# Editing an antibody Fv against a Burkholderia helix-turn-helix protein

The starting design was an antibody Fv that met its target, a helix-turn-helix domain-containing protein from Burkholderia, with its heavy-chain CDRs, CDR-L1 and CDR-L3. All structures and changes in binding here were computed rather than measured.

Target: MSLHHENLAWEIELPSVKKIVLLAIARAANLNNRECCPSVQHLAFKCGLSESAVRSGIEALVELGLLEVMKVPGKGRVYRVMLGVEQPA

Starting design: VH: QVQLVQSGGEVKKPGASVKVSCKASGYTFTVYRLSWVRQAPGQGLEWMGWIVPFNRKTNYEQKFQGRVTMTTDTSTGTAYMELRSLTSDDTAVYYCARLNPDLEPFGDEDPSAVWGQGTTVTVSS VL: DIQLTQSPDSLAVSLGERATINCKSSQSVYNDFTEKNKLAWYQQKPGQPPKLLIYWASTRASGVPDRFSGSGSGTDFTLTISSLQAEDVAVYYCQQYFNLRYTFGGGTKVDIK

The predicted pose of the binder on its target:
């Protein structure tokens, strides 16, 4: 769980569904390795969304490059939060 | 509305480089992956690569690896594609585009792909 | 790398008749997490950028006439123009967005017979 990653997520301008899903995942993420594995059911509960909306929101965040996803045997889907480091122009 | 406006057409000699700009407006430039696609006269669409503006991560198609550089200027919302060591085979229209129509499934009810108007690059001796 | 093979390369159809364009992918573009086929169809007219017609294999984009329809799943996809109009003369491309290395089919030119 990391308030640091959540604070970074607040600074990203996004439509509300993508925003709340990113915030929930970023808060769950470990500070050091930026990873977490919350279930779709748990995210739906926390975000006040359907499971379908959470699934679509996650895939949109992956397409935007804000999340990376790994499938890990025994853990299911592991999310990595890609916030916190930007390359200056 | 969401727009991608590209720089004007260019004529180059073989061996030169070209740098095409793409100015984005109407959306949050830093978070959206932006692709470059080219189309030679009478030919199909060829994906060249993409850049993610907020961290400058790139992914180039193998054919262009080593010859292409994609960059951004986040202060102006502008993306750039530089192609070096041009040959006549590089004569094409070059597009910048957002190539995932799913990106707005819940914020906007209408998913869309967004394309720039294209930039004609002609390589001739 | 996901290869997309379109057929035919060109097609001539009488006004008001059906045009059928096929796209075959070298591997499945079905996302089992979202339960969507990550395949799109574009129309391109001379001198213009491509215009989105279909996403999720079968969903029409906003403003696209009902005569355009998409079908298929997994690896085999079809774009159908049920009653060809003069303004439908164009080149049509399929595109996959299943992975982050986007690819296009080779295109199908549609003309009036």
């Amino acid at each position: 769980m990391s308030l640091h990653h959540e604070n970074l997520a607040w600074e990203i301008e996004l439509p509300s569904v993508k925003k709340i899903v990113l915030l929930a995942i970023a808060r769950a993420a470990n500070l050091n390795n930026r990873e977490c594995c919350p279930s779709v059911q748990h995210l739906a509960f926390k975000c006040g969304l359907s499971e379908s909306a959470v699934r679509s929101g996650i895939e949109a965040l992956v397409e935007l490059g804000l999340l990376e996803v790994m499938k890990v045997p025994g853990k299911g889907r592991v999310y990595r939060v890609m916030l916190g480091v930007e390359q200056p122009a | 509305q969401v727009q991608l406006v590209q720089s004007g057409g260019e004529v180059k000699k073989p061996g030169a480089s070209v740098k095409v700009s793409c100015k984005a407006s109407g959306y949050t430039f830093t978070v959206y992956r932006l692709s470059w696609v080219r189309q030679a006269p009478g030919q199909g669409l060829e994906w060249m690569g993409w850049i993610v503006p907020f961290n400058r991560k790139t992914n180039y198609e193998q054919k262009f690896q080593g010859r292409v550089t994609m960059t951004t200027d986040t202060s102006t919302g502008t993306a750039y594609m530089e192609l070096r060591s041009l040959t006549s085979d590089d004569t094409a229209v070059y597009y910048c585009a957002r190539l995932n129509p799913d990106l707005e499934p819940f914020g906007d009810e209408d998913p869309s792909a967004v394309w720039g108007q294209g930039t004609t690059v002609t390589v001739s001796s | 790398d996901i290869q997309l093979t379109q057929s035919p390369d060109s097609l001539a159809v009488s006004l008001g008749e059906r045009a059928t364009i096929n796209c075959k992918s070298s591997q499945s573009v079905y996302n089992d997490f979202t339960e969507k086929n990550k395949l799109a169809w574009y129309q391109q007219k001379p001198g213009q950028p491509p215009k989105l017609l279909i996403y999720w294999a079968s969903t029409r984009a906003s403003g696209v006439p009902d005569r355009f329809s998409g079908s298929g799943s997994g690896t085999d996809f079809t774009l159908t123009i049920s009653s060809l109009q003069a303004e439908d003369v164009a080149v049509y491309y399929c595109q996959q967005y299943f992975n982050l290395r986007y690819t296009f089919g080779g295109g199908t030119k549609v003309d009036i017979k």

Numbering is sequential along each chain, not by an antibody scheme. Binder residues are marked heavy or light, and all others are the target's.

CDR-L1 lay against the helix carrying Arg55 and Glu59. Nearby, Glu63 took hydrogen bonds from both chains, while CDR-H2 covered Gly65 and Leu66 and CDR-H3 reached Val17 and Lys18. Each mutant was built on the best design so far, called the baseline, and compared with it.

## The aromatic contacts and the Glu59–Glu63 surface

The first mutant combined heavy Phe106Leu and light Phe33Leu. The heavy-chain ring had rested on Val17, Ala53 and Ser56, and the light-chain ring among Val40, Arg55, Ile58, Glu59 and Arg77. The pair made for a worse predicted binder. No reliable pose emerged, but leucine may have been too small to replace one or both rings.

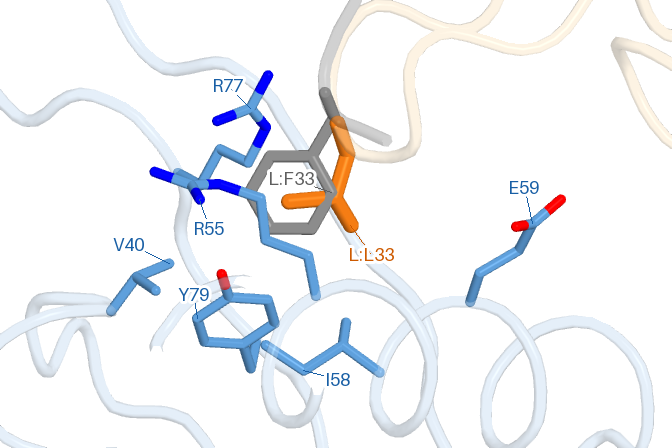
Light Phe33Leu near Val40, Arg55 and Ile58, with the old side chain gray, the new one orange and target residues blue. Each close-up shows one of several predicted models, with close polar atoms joined by dashes; the text follows the consensus of the predictions, so the two can differ.

Heavy Arg33Tyr came with light Leu100Tyr. The arginine had hydrogen-bonded to the Glu63 backbone, and the leucine had only grazed that residue. The edits were predicted to destabilize the complex. The mutant could not be placed confidently, so crowding by the new rings is only a guess.

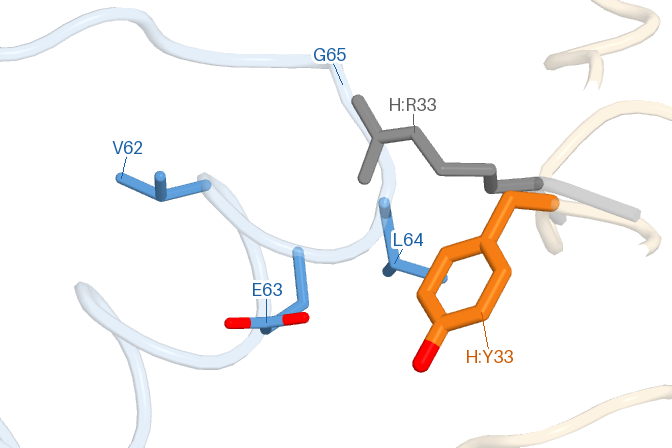
Heavy Arg33Tyr beside Glu63, Leu64 and Gly65.

Heavy Phe54Trp and light Phe33Tyr enlarged the ring on Gly65 and Leu66 and added a hydroxyl to the ring against Val40 and Ile58. Predicted affinity was severely compromised, and the pose was uncertain. Either extra bulk or a polar group facing nonpolar carbon could have been responsible.

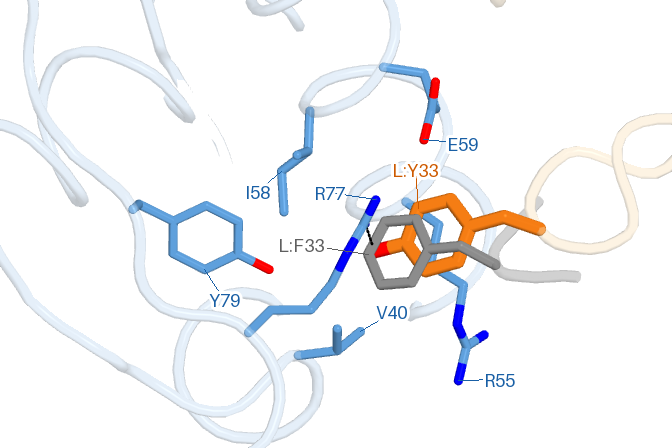
Light Phe33Tyr among Val40, Ile58, Arg77 and Tyr79.

Light Phe33Arg changed that light-chain ring again, alongside light Asp32Gly and heavy Val31Ile. The aspartate had brushed Lys71, and the valine Ile12, Glu13 and Leu64. The modelled result was a far worse binder with no dependable pose. A positive charge beside Arg55 and Arg77 was a plausible cause, though not isolated.

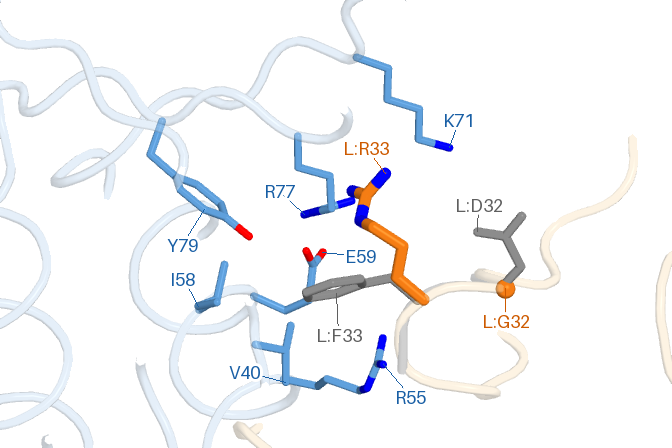
Light Phe33Arg and light Asp32Gly with Arg55, Lys71 and Arg77.

Light Thr34Ile replaced a residue lying against Arg55 and Glu59, and light Leu100Met one that hardly reached Glu63. Together they were computed to stabilize the complex, and became the baseline. Isoleucine kept threonine's partners, while methionine settled against Glu63. Charged side chains have nonpolar stems, which either new residue may have covered better.

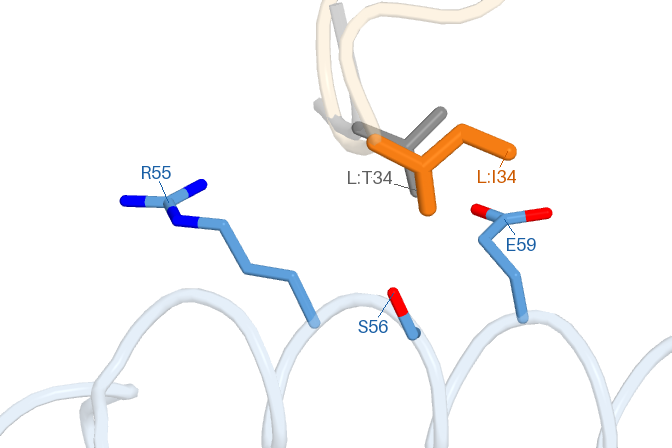
Light Thr34Ile beside Arg55, Ser56 and Glu59.

## CDR-H2 and the Glu63–Leu66 stretch

The next mutant carried heavy Arg33Ile, heavy Phe54Leu and heavy Gly107Ser. In the baseline, the arginine lay against Glu63 with a salt bridge and a hydrogen bond to its backbone, the phenylalanine touched Leu66, and the glycine had no lasting contact. Predicted affinity improved, and all three were kept.

Isoleucine still touched Glu63 and leucine Leu66, while serine stayed free. Heavy Asn55 gained a hydrogen bond to the Leu64 backbone, and CDR-H3 traded packing at Ala60 for Lys18 and Leu49. Smaller side chains perhaps let the loops reseat.

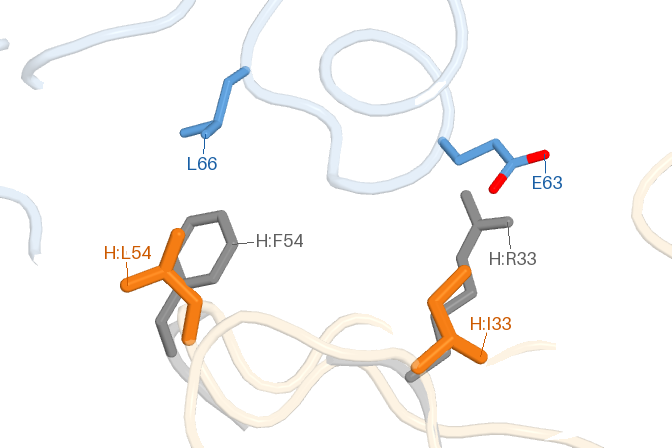
Heavy Phe54Leu and heavy Arg33Ile with Glu63 and Leu66.

Heavy Leu54Tyr changed only the residue resting on Leu66. It made for a worse predicted binder. Tyrosine reached Ile12 as well, but heavy Glu104 lost its salt bridge to Lys18 and heavy Phe106 shifted from Leu49 to Ala53. Accommodating the ring apparently had a cost elsewhere.

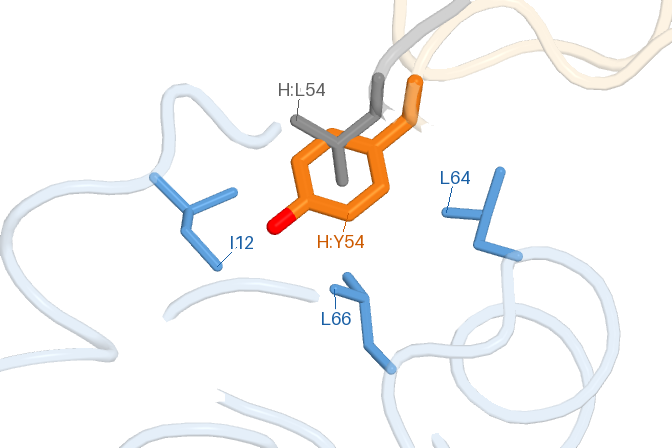
Heavy Leu54Tyr near Ile12, Leu64 and Leu66.

Heavy Ile33Leu altered a Glu63 contact, and heavy Lys57Arg a residue that by then only skimmed Gln87. The pair stabilized the modelled complex and was carried forward. Leucine stayed on Glu63, while arginine lay against Gly65 and hydrogen-bonded to the backbone of Glu63 and Leu64. Its broad guanidinium group probably suited the carbonyls exposed at this helix end, although the leucine may also have contributed.

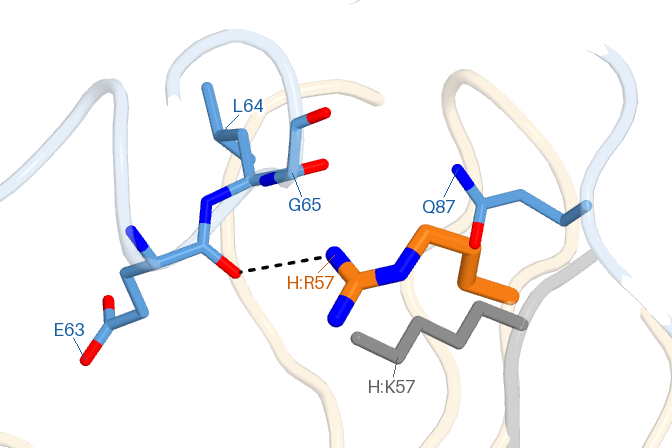
Heavy Lys57Arg with Glu63, Leu64, Gly65 and Gln87.

## The heavy-chain loops around Ile12–Lys18

Heavy Val31Thr replaced a residue that touched Leu14 and Pro15 and hydrogen-bonded through its backbone to Lys18. Predicted affinity was essentially conserved, and the baseline stayed. Threonine kept those contacts, presumably because it shares valine's branched shape.

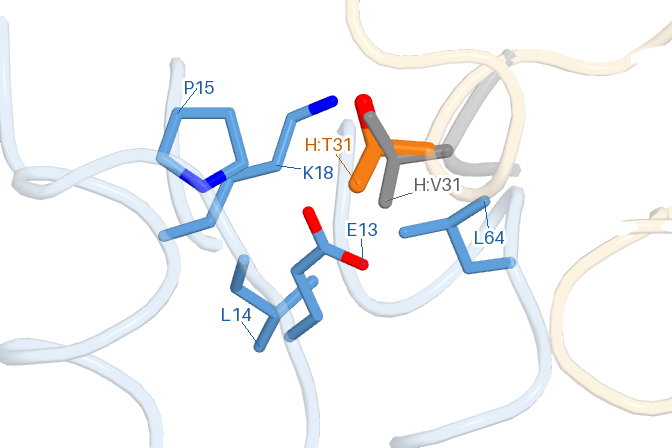
Heavy Val31Thr beside Leu14, Pro15 and Lys18.

Heavy Tyr32Glu accompanied heavy Pro105Gln. The tyrosine had grazed Lys18 and Leu64, and the proline had rested on Val17 and Ala53. The binder was predicted to be about unchanged, and neither edit was kept. The new glutamate formed a salt bridge with Lys18 as heavy Glu104 lost its own, and glutamine found no steady partner. Lys18 seemingly just swapped partners.

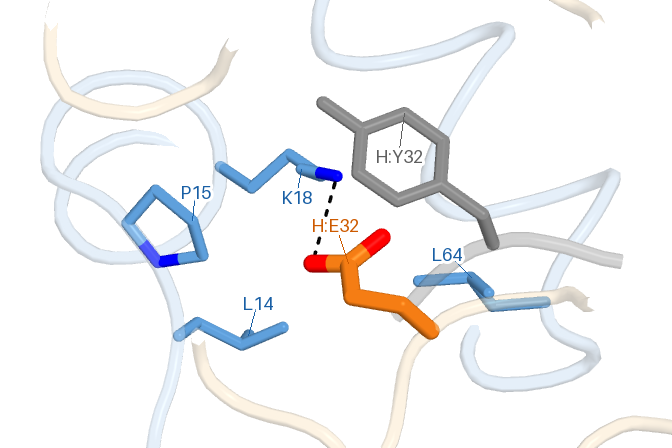
Heavy Tyr32Glu near Pro15, Lys18 and Leu64.

Heavy Leu54Thr shortened a side chain that now spanned Ile12 and Leu66. It was computed to destabilize the complex. Threonine held neither contact, probably being too short and polar for this patch.

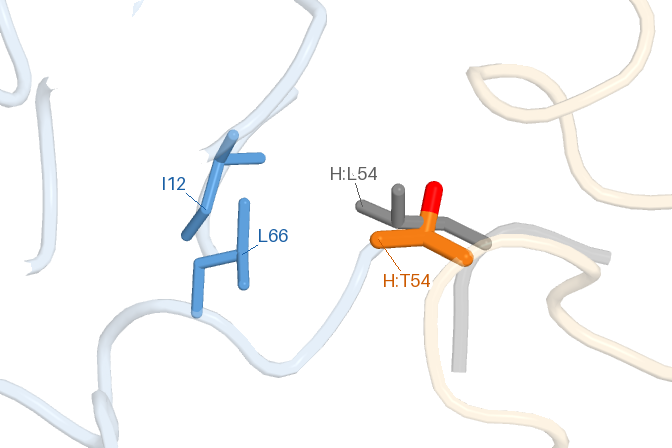
Heavy Leu54Thr with Ile12 and Leu66.

Heavy Arg57Lys and heavy Pro105Glu replaced the arginine bonded to the Glu63 and Leu64 backbone and the proline on Val17 and Ala53. Expected affinity was compromised. Glutamate made hydrogen bonds to Ser50 and the Ala53 backbone, and light Asp32 gained a salt bridge to Lys71, but lysine held nothing steadily. Losing the bonds at the helix end likely outweighed those gains.

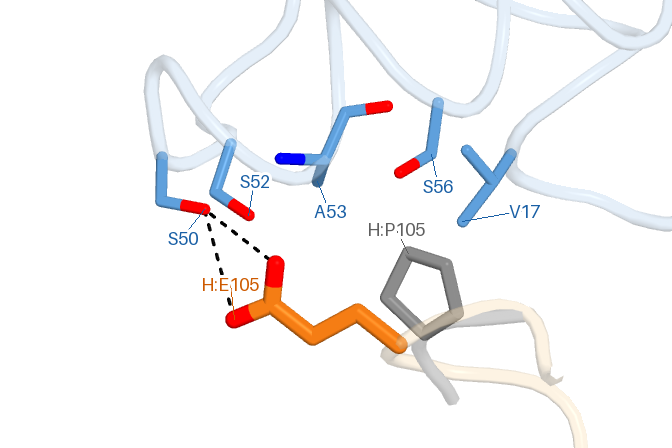
Heavy Pro105Glu near Val17, Ser50 and Ala53.

Heavy Leu103Pro changed a CDR-H3 residue that no longer had a steady target contact. It made for a better predicted binder and joined the baseline. Proline had no steady contact either, so contacts did not explain the gain. Its ring may have stiffened the loop in a useful shape.

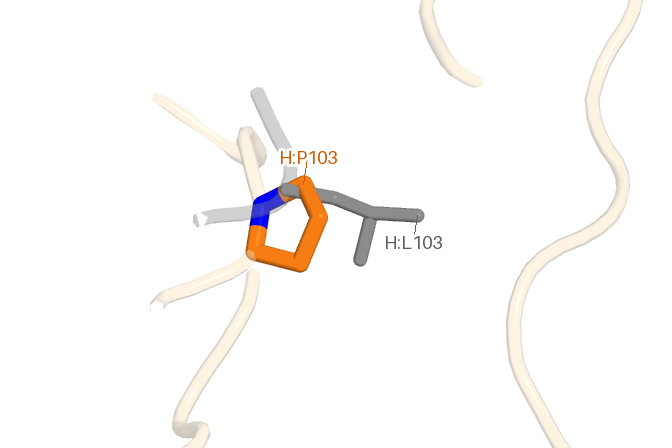
Heavy Leu103Pro, with no target residue close enough to draw.

Heavy Tyr32Phe removed the hydroxyl from a ring that brushed Pro15, Lys18 and Leu64. It left the modelled complex about as stable and was not adopted. Phenylalanine remained marginal, suggesting that the hydroxyl mattered little.

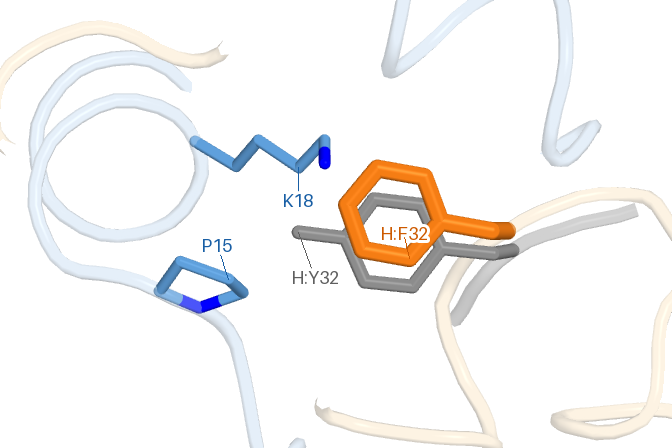
Heavy Tyr32Phe beside Pro15 and Lys18.

## The helix face and the Ile12–Leu66 patch

Heavy Leu33Phe, heavy Phe106Pro and light Ile34Asn changed the residues lying on Glu63, on Val17, and on Arg55 and Glu59, respectively. Predicted affinity was compromised. Phenylalanine added Leu64 and asparagine hydrogen-bonded to Glu59, but proline only grazed Ser16 and Val17. Heavy Asn55 and heavy Asn100 also lost their hydrogen bonds to Leu64 and Glu63. The new contacts apparently could not repay the lost packing and bonds.

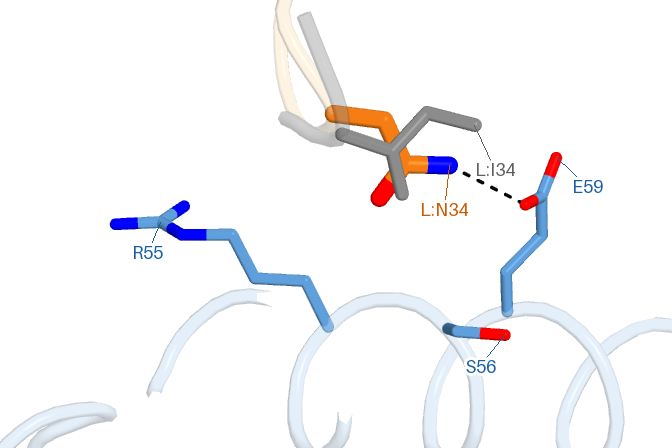
Light Ile34Asn with Arg55, Ser56 and Glu59.

Heavy Leu33Arg and light Ile34Thr restored starting residues at the contacts with Glu63 and with Arg55 and Glu59, while heavy Asn55Gly removed the side chain bonded to the Leu64 backbone. The computed result was a far worse binder. The restored residues kept those partners, but glycine made no steady contact, and light Phe33 and light Met100 lost their packing on Glu59 and Glu63. The missing hydrogen bond and looser light chain may both have mattered.

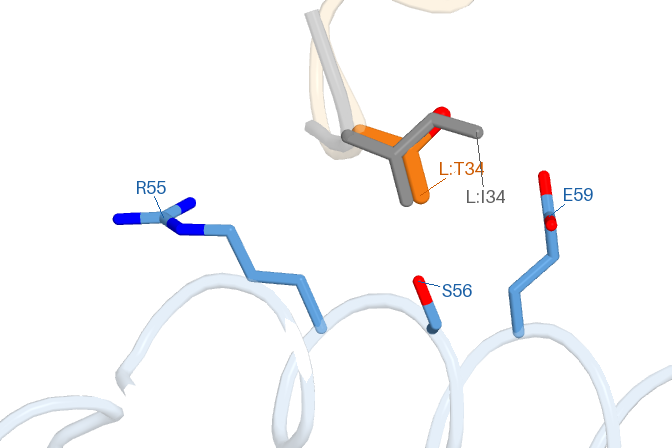
Light Ile34Thr beside Arg55, Ser56 and Glu59.

Heavy Tyr32His, heavy Leu33Met and heavy Leu54Phe replaced the marginal ring near Lys18, the Glu63 contact, and the leucine across Ile12 and Leu66. They were predicted to destabilize the complex. Contacts hardly changed and offered no explanation, though the result echoed the earlier one for a ring at heavy position 54.

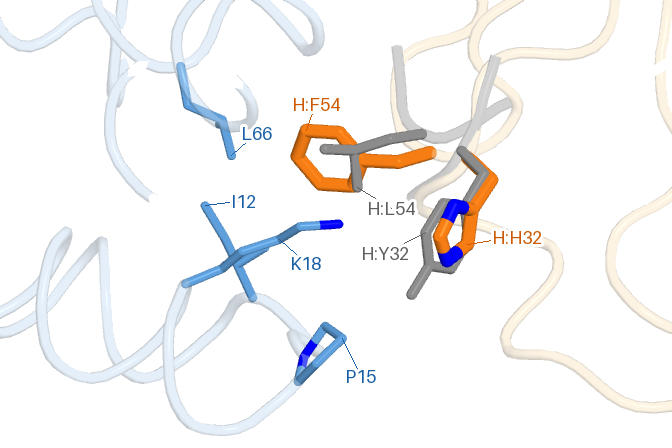
Heavy Leu54Phe and heavy Tyr32His with Ile12, Pro15, Lys18 and Leu66.

Heavy Leu54Glu alone replaced that same leucine on Ile12 and Leu66. Predicted affinity was severely compromised. Glutamate held neither contact, probably because a carboxylate gains little for shedding water against a hydrophobic patch.

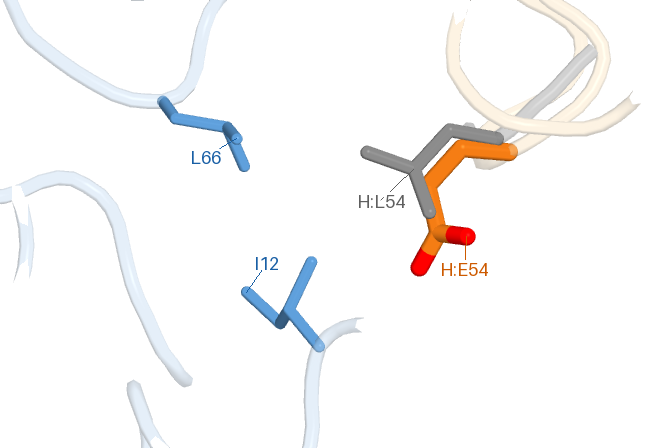
Heavy Leu54Glu near Ile12 and Leu66.

## The whole interface

The best design was the baseline reached with heavy Leu103Pro. Relative to the start, it also carried heavy Arg33Leu, heavy Phe54Leu, heavy Lys57Arg, heavy Gly107Ser, light Thr34Ile and light Leu100Met. It was predicted to bind far better, with a confidently modelled interface.

Final design: VH: QVQLVQSGGEVKKPGASVKVSCKASGYTFTVYLLSWVRQAPGQGLEWMGWIVPLNRRTNYEQKFQGRVTMTTDTSTGTAYMELRSLTSDDTAVYYCARLNPDPEPFSDEDPSAVWGQGTTVTVSS VL: DIQLTQSPDSLAVSLGERATINCKSSQSVYNDFIEKNKLAWYQQKPGQPPKLLIYWASTRASGVPDRFSGSGSGTDFTLTISSLQAEDVAVYYCQQYFNMRYTFGGGTKVDIK

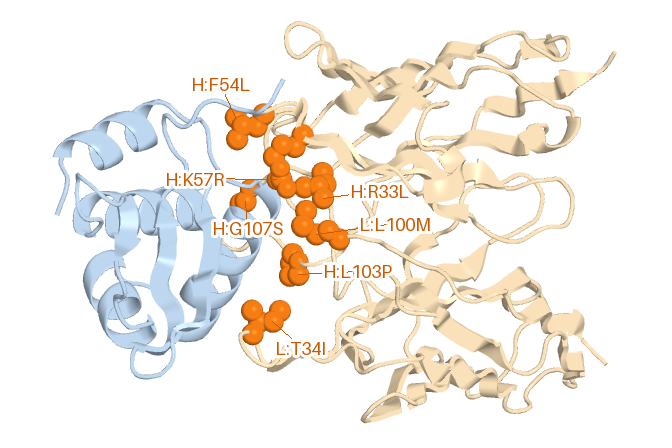
The final complex, with the target pale blue, the binder pale orange and side chains that differ from the start as orange spheres.

The predictions favored nonpolar cover along the target's charged helix: light Phe33 against Val40 and Ile58, light Ile34 on Arg55 and Glu59, and heavy Leu33 and light Met100 on Glu63. They paired this with hydrogen bonds from light Asn31 to Glu59, heavy Asn100 to Glu63, and heavy Asn55 and heavy Arg57 to the backbone at the helix end. None of these positions was edited alone.

Single edits gave clearer support for leucine at heavy 54, across Ile12 and Leu66, and proline at heavy 103. Beside that proline, the favored CDR-H3 offered acidic heavy Glu104 to Lys18 and nonpolar heavy Pro105 and heavy Phe106 to Val17.

The predictions disfavored aromatic, short polar or acidic residues at heavy 54, and every combination that replaced light Phe33, heavy Phe106, heavy Asn55 or heavy Arg57. They also gave no net reward for new polar contacts that came at the expense of existing ones.